# Substitutions in a minibinder against a DNA-binding protein

The target is a DNA-binding protein.

Target sequence: MAHPKETRDALRRAYVLDRQSLEVAAAMFGVSYGTARRWKQQAEAEGDDWDKAQSAQLLAGGGLEDVARQVLAGLVTQFQATMEAIQVDADIKPAVKVQLLASLADAYNKTVSASKRVLPETSALATAMEVLQRLASFIRERFPQHAQAFAEVLEPFGEVIAKELG

Starting binder sequence: MKLTKEEKEELKIKYVKALKKSVGKYAPELAKADKEEAYKILIKMYNEVKKEEEETDEEIEKEEKKK

All structures here are computed models, and all binding outcomes are predictions drawn from them, not measurements.

## A27Y+L30E

Q: How does A27Y+L30E compare with the starting design, the initial reference?

A: It is predicted to be strongly deleterious, with no reliable binding mode. In the reference's first helix, Ala27 grazes target Lys110 and Ala114, while Leu30 rests on Ala114. Added bulk or charge may suit this patch poorly.

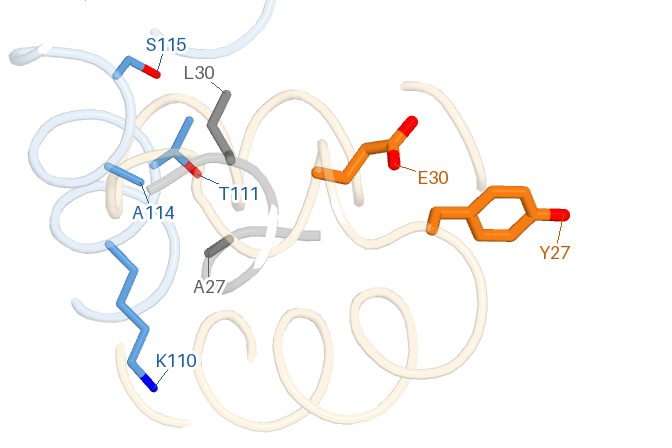
A27Y+L30E overlaid on the reference pose near target Lys110 and Ala114, with old side chains gray, new ones orange and target residues blue. The close-ups each come from a single predicted structure, whose polar contacts are dashed; the text counts only contacts that most of the models share.

## K12M+A31E

Q: What does K12M+A31E do to binding?

A: The variant is predicted to bind more tightly and becomes the reference. In the first helix, Lys12's salt bridge to target Asp89 gives way to Met12 packing against target Ile86 and Leu100. Glu31 keeps alanine's contact with target Ala114 and its backbone hydrogen bond to Arg117. The new hydrophobic contact is a plausible cause, though neither substitution is tested alone.

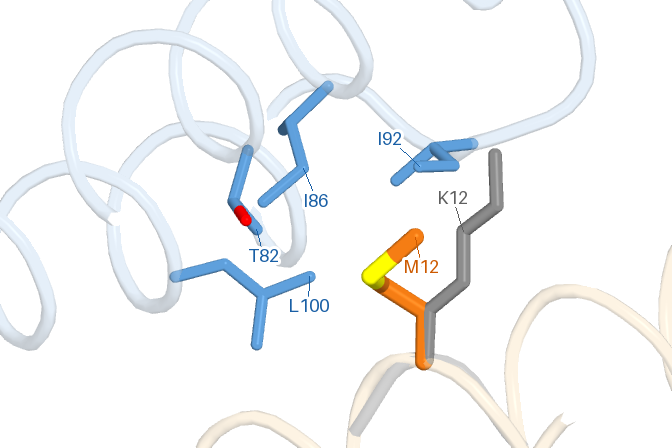
K12M beside target Ile86 and Leu100, with the old binder overlaid on the new pose.

## L42M+K51E

Q: What follows from L42M+K51E in the second helix?

A: Weaker binding is predicted. Met42 presses against target Ala68, Leu72, Ser115 and Leu119, which leucine only brushes, but binder Met45 loses target Leu75. Position 51 makes no lasting contact either way. Closer packing at one spot may disturb its neighbors.

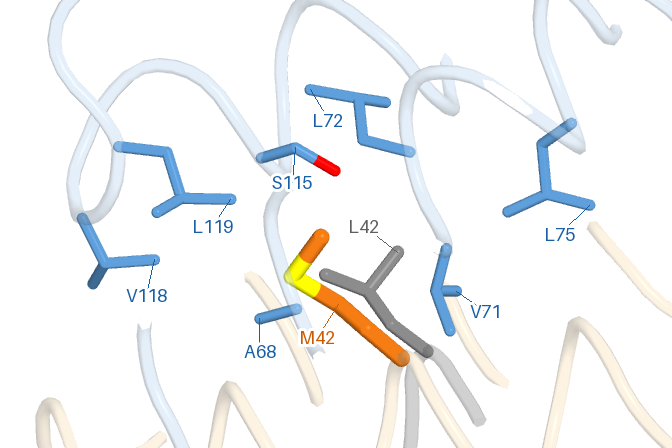
L42M among target Ala68, Leu72, Ser115 and Leu119.

## K32I+K35N+K44T

Q: How does the binder fare with K32I+K35N+K44T?

A: Binding is predicted to be much weaker, and the model cannot place the binder with confidence. Of the lysines replaced, only Lys35, early in the second helix, sits firmly on the target, at Val118. Lys32 skims target Arg117, and Lys44 has no steady partner. Asparagine may be too short to replace Lys35, but the cause is unresolved.

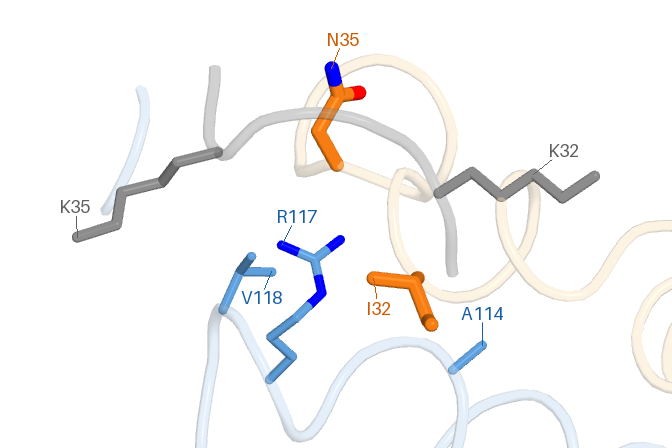
K32I and K35N overlaid on the reference pose near target Arg117 and Val118.

## K44E+V49I

Q: What is the effect of K44E+V49I?

A: It is predicted to be neutral, so the reference stays. Position 44 remains without a steady partner, and Ile49 meets target Leu75 as valine does. Binder Lys51 gains salt bridges to target Asp49 and Asp51, with no evident net benefit.

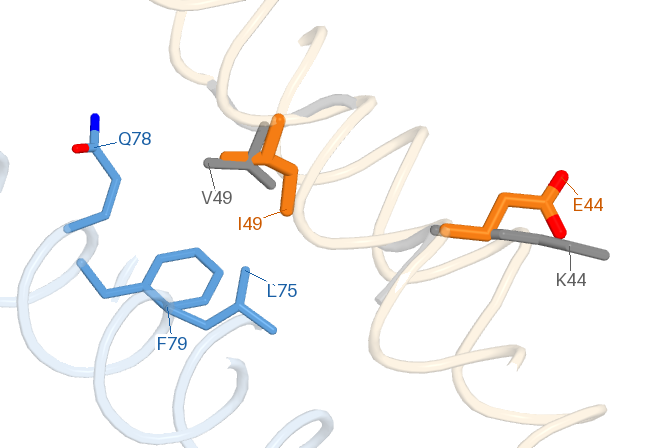
K44E and V49I with target Leu75, Gln78 and Phe79, the old binder overlaid on the new pose.

## Y39K+N47T+K51V

Q: Where does Y39K+N47T+K51V leave the design?

A: The variant is predicted to bind far more weakly and has no dependable pose. Binder positions 47 and 51 lack steady contacts in the reference, whereas Tyr39 lies against target Leu64, Glu65, Ala68, Val118 and Leu119. Placing a charge on this mostly nonpolar surface is the likeliest problem.

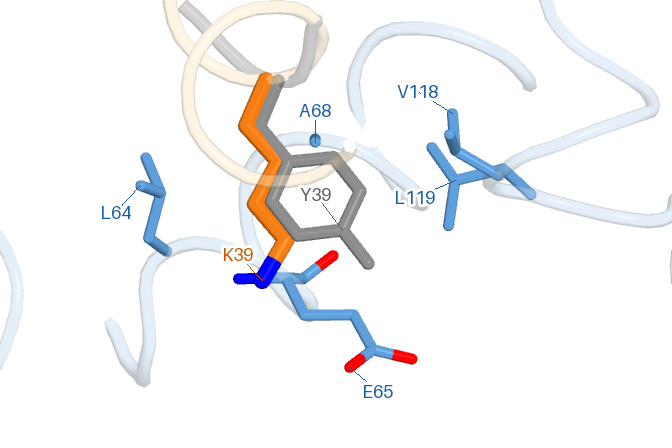
Y39K overlaid on the reference pose near target Leu64, Ala68 and Val118.

## I13E+K51Y

Q: How does I13E+K51Y affect the interaction?

A: The pair is predicted to be deleterious. Glu13 keeps isoleucine's place against target Val96 and Leu100, but those side chains cannot compensate a carboxylate for lost water. Tyr51 finds no steady partner, and binder Met45 loses target Leu75.

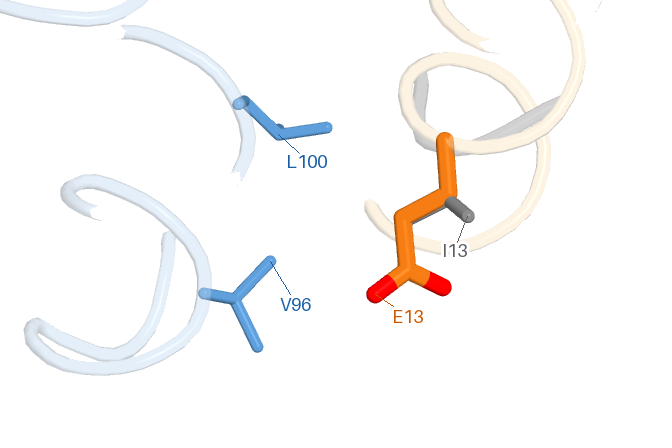
I13E against target Val96 and Leu100.

## L19Y+M45Q+V49I

Q: What happens with L19Y+M45Q+V49I?

A: Predicted binding falls sharply. Binder position 19 moves from target Phe79 to Leu104 and Ala107. Gln45 gives up methionine's hold on target Leu75, and Ile49 now only grazes it. Since V49I appears in a neutral variant, the other substitutions are the stronger suspects for loosening this hydrophobic cluster.

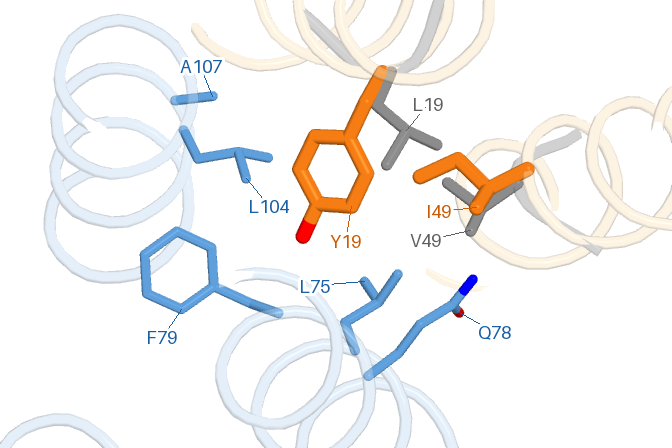
L19Y and V49I near target Leu75, Phe79 and Leu104, with the old binder overlaid on the new pose.

## L30Y+Y46V+E53Y

Q: How does L30Y+Y46V+E53Y compare with the reference?

A: It is predicted to be highly deleterious, leaving the complex uncertain. Tyrosine may crowd target Ala114 and Ser115, where Leu30 sits. Valine probably cannot cover target Val71, Gly74 and Leu75 as Tyr46 does. Removing Glu53's charge from beside target Glu155 brings no rescue.

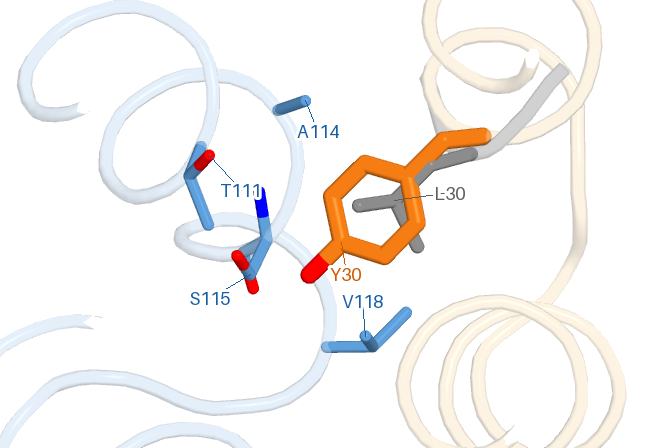
L30Y overlaid on the reference pose near target Ala114 and Ser115.

## Y15L+L30K+Y46F

Q: What does the model make of Y15L+L30K+Y46F?

A: It predicts much weaker binding and settles on no trustworthy pose. Leu15 lacks the hydroxyl that lets Tyr15 hydrogen-bond to target Gln78, and Lys30 brings charge to the patch at target Ala114. Phe46 retains the aromatic ring, but its own effect cannot be separated.

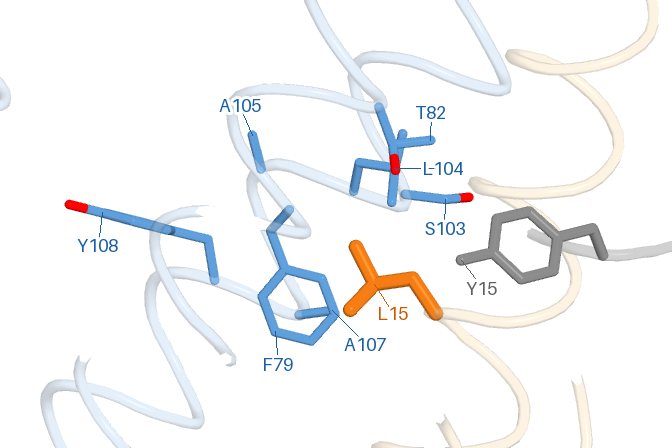
Y15L overlaid on the reference pose near target Phe79, Thr82 and Leu104.

## A33L+A38Y

Q: What comes of A33L+A38Y?

A: A large loss of binding is predicted, without a credible docked structure. Ala33, in the binder's loop, hydrogen-bonds through its backbone to target Arg117, and Ala38 sits against target Val118. Larger side chains may prevent this close approach.

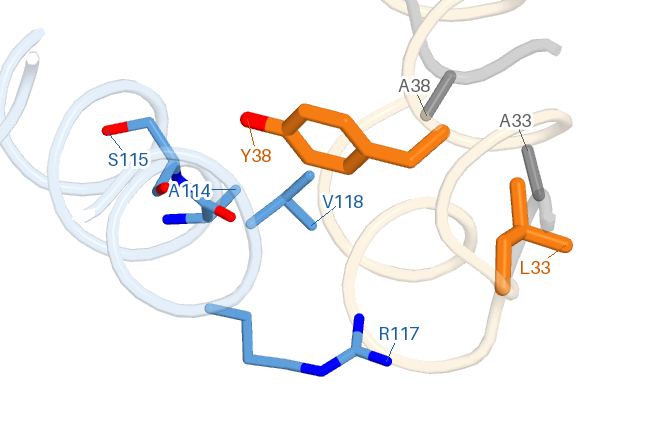
A33L and A38Y near target Arg117 and Val118.

## E9Q+L19M+V23L

Q: How does the first helix respond to E9Q+L19M+V23L?

A: The combination is predicted to be strongly deleterious. Gln9 touches target Ile92 and Val96 but loses glutamate's salt bridge and hydrogen bond to Lys93. Met19 keeps target Phe79 and adds Leu104, while Leu23 keeps Phe79 and Ala107 but loses Lys110. The missing polar anchor may outweigh the added packing.

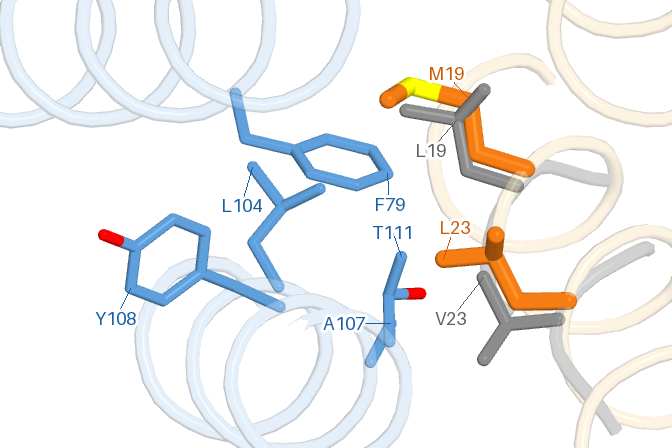
L19M and V23L near target Phe79, Leu104 and Ala107, with the old binder overlaid on the new pose.

## Y15L+E36L

Q: What is the outcome of Y15L+E36L?

A: The variant is predicted to bind far more weakly, and its placement is unreliable. Glu36 lies against target Leu64, which should suit leucine too. Suspicion therefore falls on losing Tyr15's contacts with target Gln78 and Thr82, particularly as both Y15L variants fare badly.

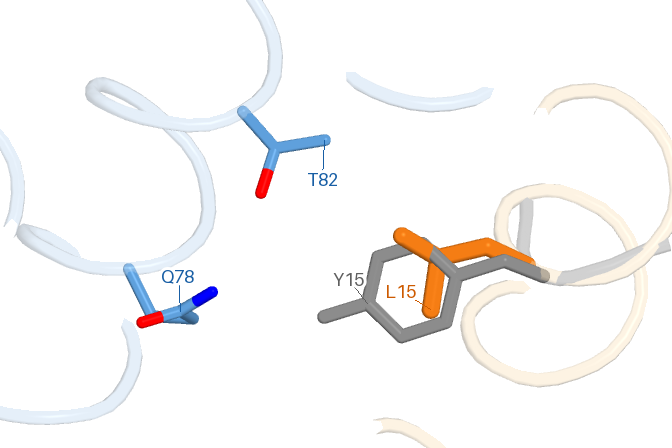
Y15L overlaid on the reference pose beside target Gln78 and Thr82.

## K20W+A38W+I43A

Q: How does K20W+A38W+I43A change binding?

A: Binding is predicted to weaken greatly, with no well-defined complex. Lys20 only skirts target Ser103 and Asp106. Trp38, like Tyr38 before it, may be too large beside target Val118, and Ala43 removes much of the side chain that meets target Val67.

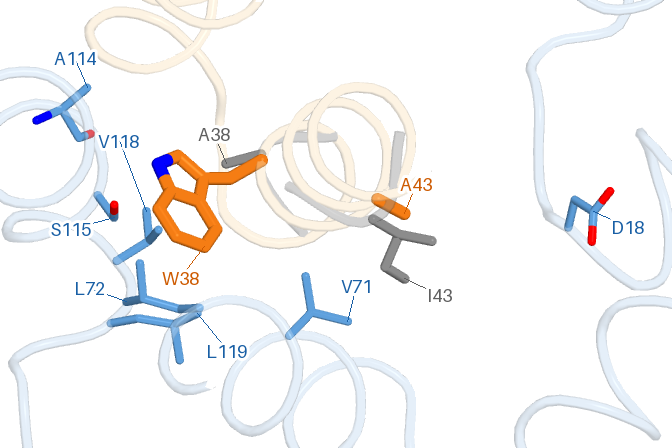
A38W and I43A overlaid on the reference pose near target Val71, Ala114 and Val118.

## K8F+N47M

Q: What does K8F+N47M do?

A: It is predicted to be deleterious. Phe8 trades lysine's salt bridge with target Asp91 for contact with Asp89 and Ile92, and Met47 merely brushes target Leu58. Binder Met12 and Met45 also lose target Leu100 and Leu75, respectively. The acidic target loop may prefer a positive partner.

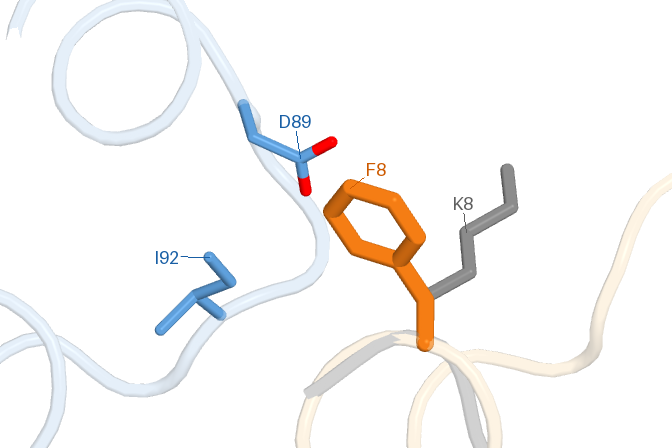
K8F beside target Asp89 and Ile92, with the old binder overlaid on the new pose.

## K35P+Y39A+E53F

Q: How does K35P+Y39A+E53F fare?

A: Far weaker binding is predicted, and no convincing pose emerges. Proline could distort the start of the second helix, where Lys35 meets target Val118. Ala39 would leave the surface around target Leu64 and Ala68 largely uncovered. The effect of Phe53, which removes a charge near target Glu155, is unclear.

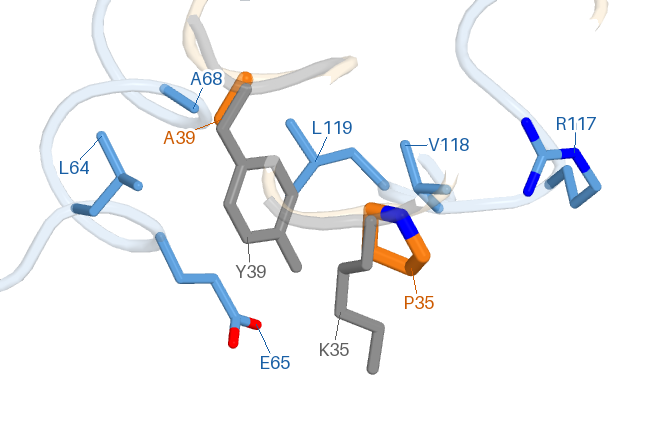
K35P and Y39A overlaid on the reference pose near target Leu64, Ala68 and Val118.

## E9M+L42Q+E53R

Q: What results from E9M+L42Q+E53R?

A: The set is predicted to be highly deleterious. Arg53 turns repulsion from target Glu155 into a salt bridge, and Gln42 hydrogen-bonds to target Ser115. However, Gln42 brings a polar group into mostly hydrophobic surroundings, and Met9, like Gln9, loses the polar bonds to target Lys93. These costs probably dominate.

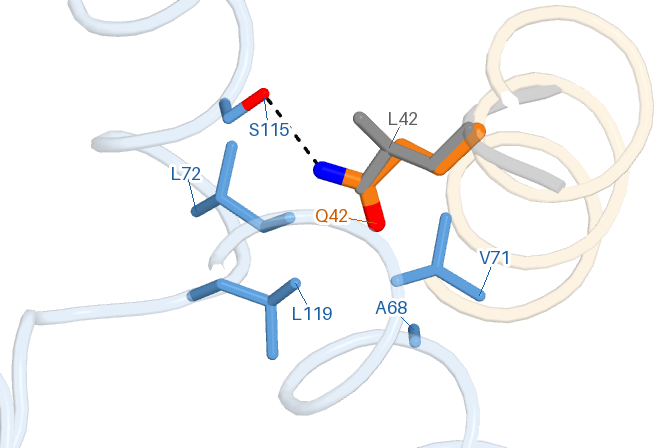
L42Q among target Ala68, Leu72, Ser115 and Leu119.

## L30I+Y39L+E53R

Q: Where does L30I+Y39L+E53R stand against the reference?

A: It is predicted to be beneficial and becomes the reference, carrying K12M+A31E forward. Ile30 stays on target Ala114, although the backbone bonds from binder positions 30 and 31 to target Arg117 disappear. Leu39 keeps target Leu64, Ala68 and Val118, exchanging Glu65 and Leu119 for Val67. Arg53 pairs with target Glu23. Preserved hydrophobic packing and better charge matching may explain the gain, but no substitution is isolated, and E53R also occurs in the preceding, much poorer variant.

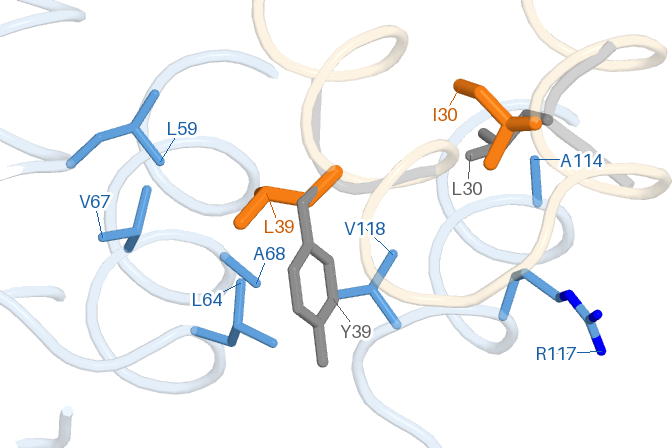
L30I and Y39L near target Leu64, Val67, Ala114 and Val118, with the old binder overlaid on the new pose.

## V23T+V49M

Q: What is the effect of V23T+V49M?

A: The variant is predicted to bind more weakly. Thr23 keeps target Ala107 and adds Lys110. Met49 keeps target Leu75 and Gln78 and reaches Phe79, which binder Leu19 loses. Methionine may displace a useful contact, or threonine's hydroxyl may suit its site poorly.

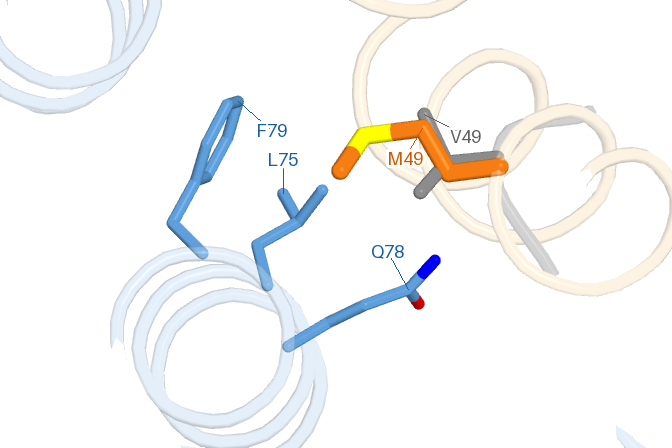
V49M beside target Leu75, Gln78 and Phe79.

## The resulting design

The best design is the starting binder with K12M+L30I+A31E+Y39L+E53R. It is predicted to bind more tightly than the start, through a confidently modeled interface.

Final binder sequence: MKLTKEEKEELMIKYVKALKKSVGKYAPEIEKADKEEALKILIKMYNEVKKEREETDEEIEKEEKKK

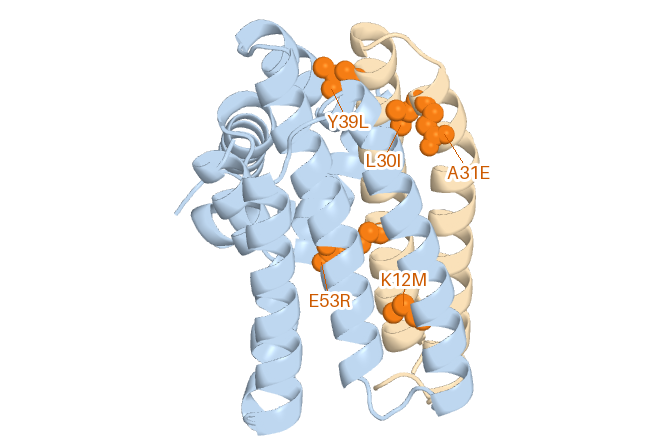
The whole final complex, with the target pale blue, the binder pale orange and side chains that differ from the start as orange spheres.

## What the target wants

Because substitutions come in groups, preferences at single positions are inferences.

The predictions favor hydrophobic side chains along both binder helices. In the first, Met12, Ile13 and Val16 cover target Leu100 and its neighbors, Leu19 meets Phe79, and Val23 meets Ala107. In the second, Leu39, Leu42, Met45, Tyr46 and Val49 line the target surface from Leu64 to Gln78. Position 30 appears to suit leucine or isoleucine against target Ala114, position 39 leucine or tyrosine, and positions 33 and 38 small residues.

Around this core, the predictions favor matched polar partners: binder Lys8 with target Asp91, Glu9 with target Lys93, Tyr15 with target Gln78, and Arg53 with target Glu23. In the final model, binder Glu54, Glu58 and Glu61 also form salt bridges among target Arg37, Arg38 and Lys40, though these binder positions are untested.

The predictions disfavor charge at binder positions 13, 30 and 39, glutamine at 42 or 45, large rings at 30 or 38, and loss of Glu9 or Tyr15. A new contact is not enough on its own, especially when it comes at the expense of existing packing on target Leu75 or Phe79.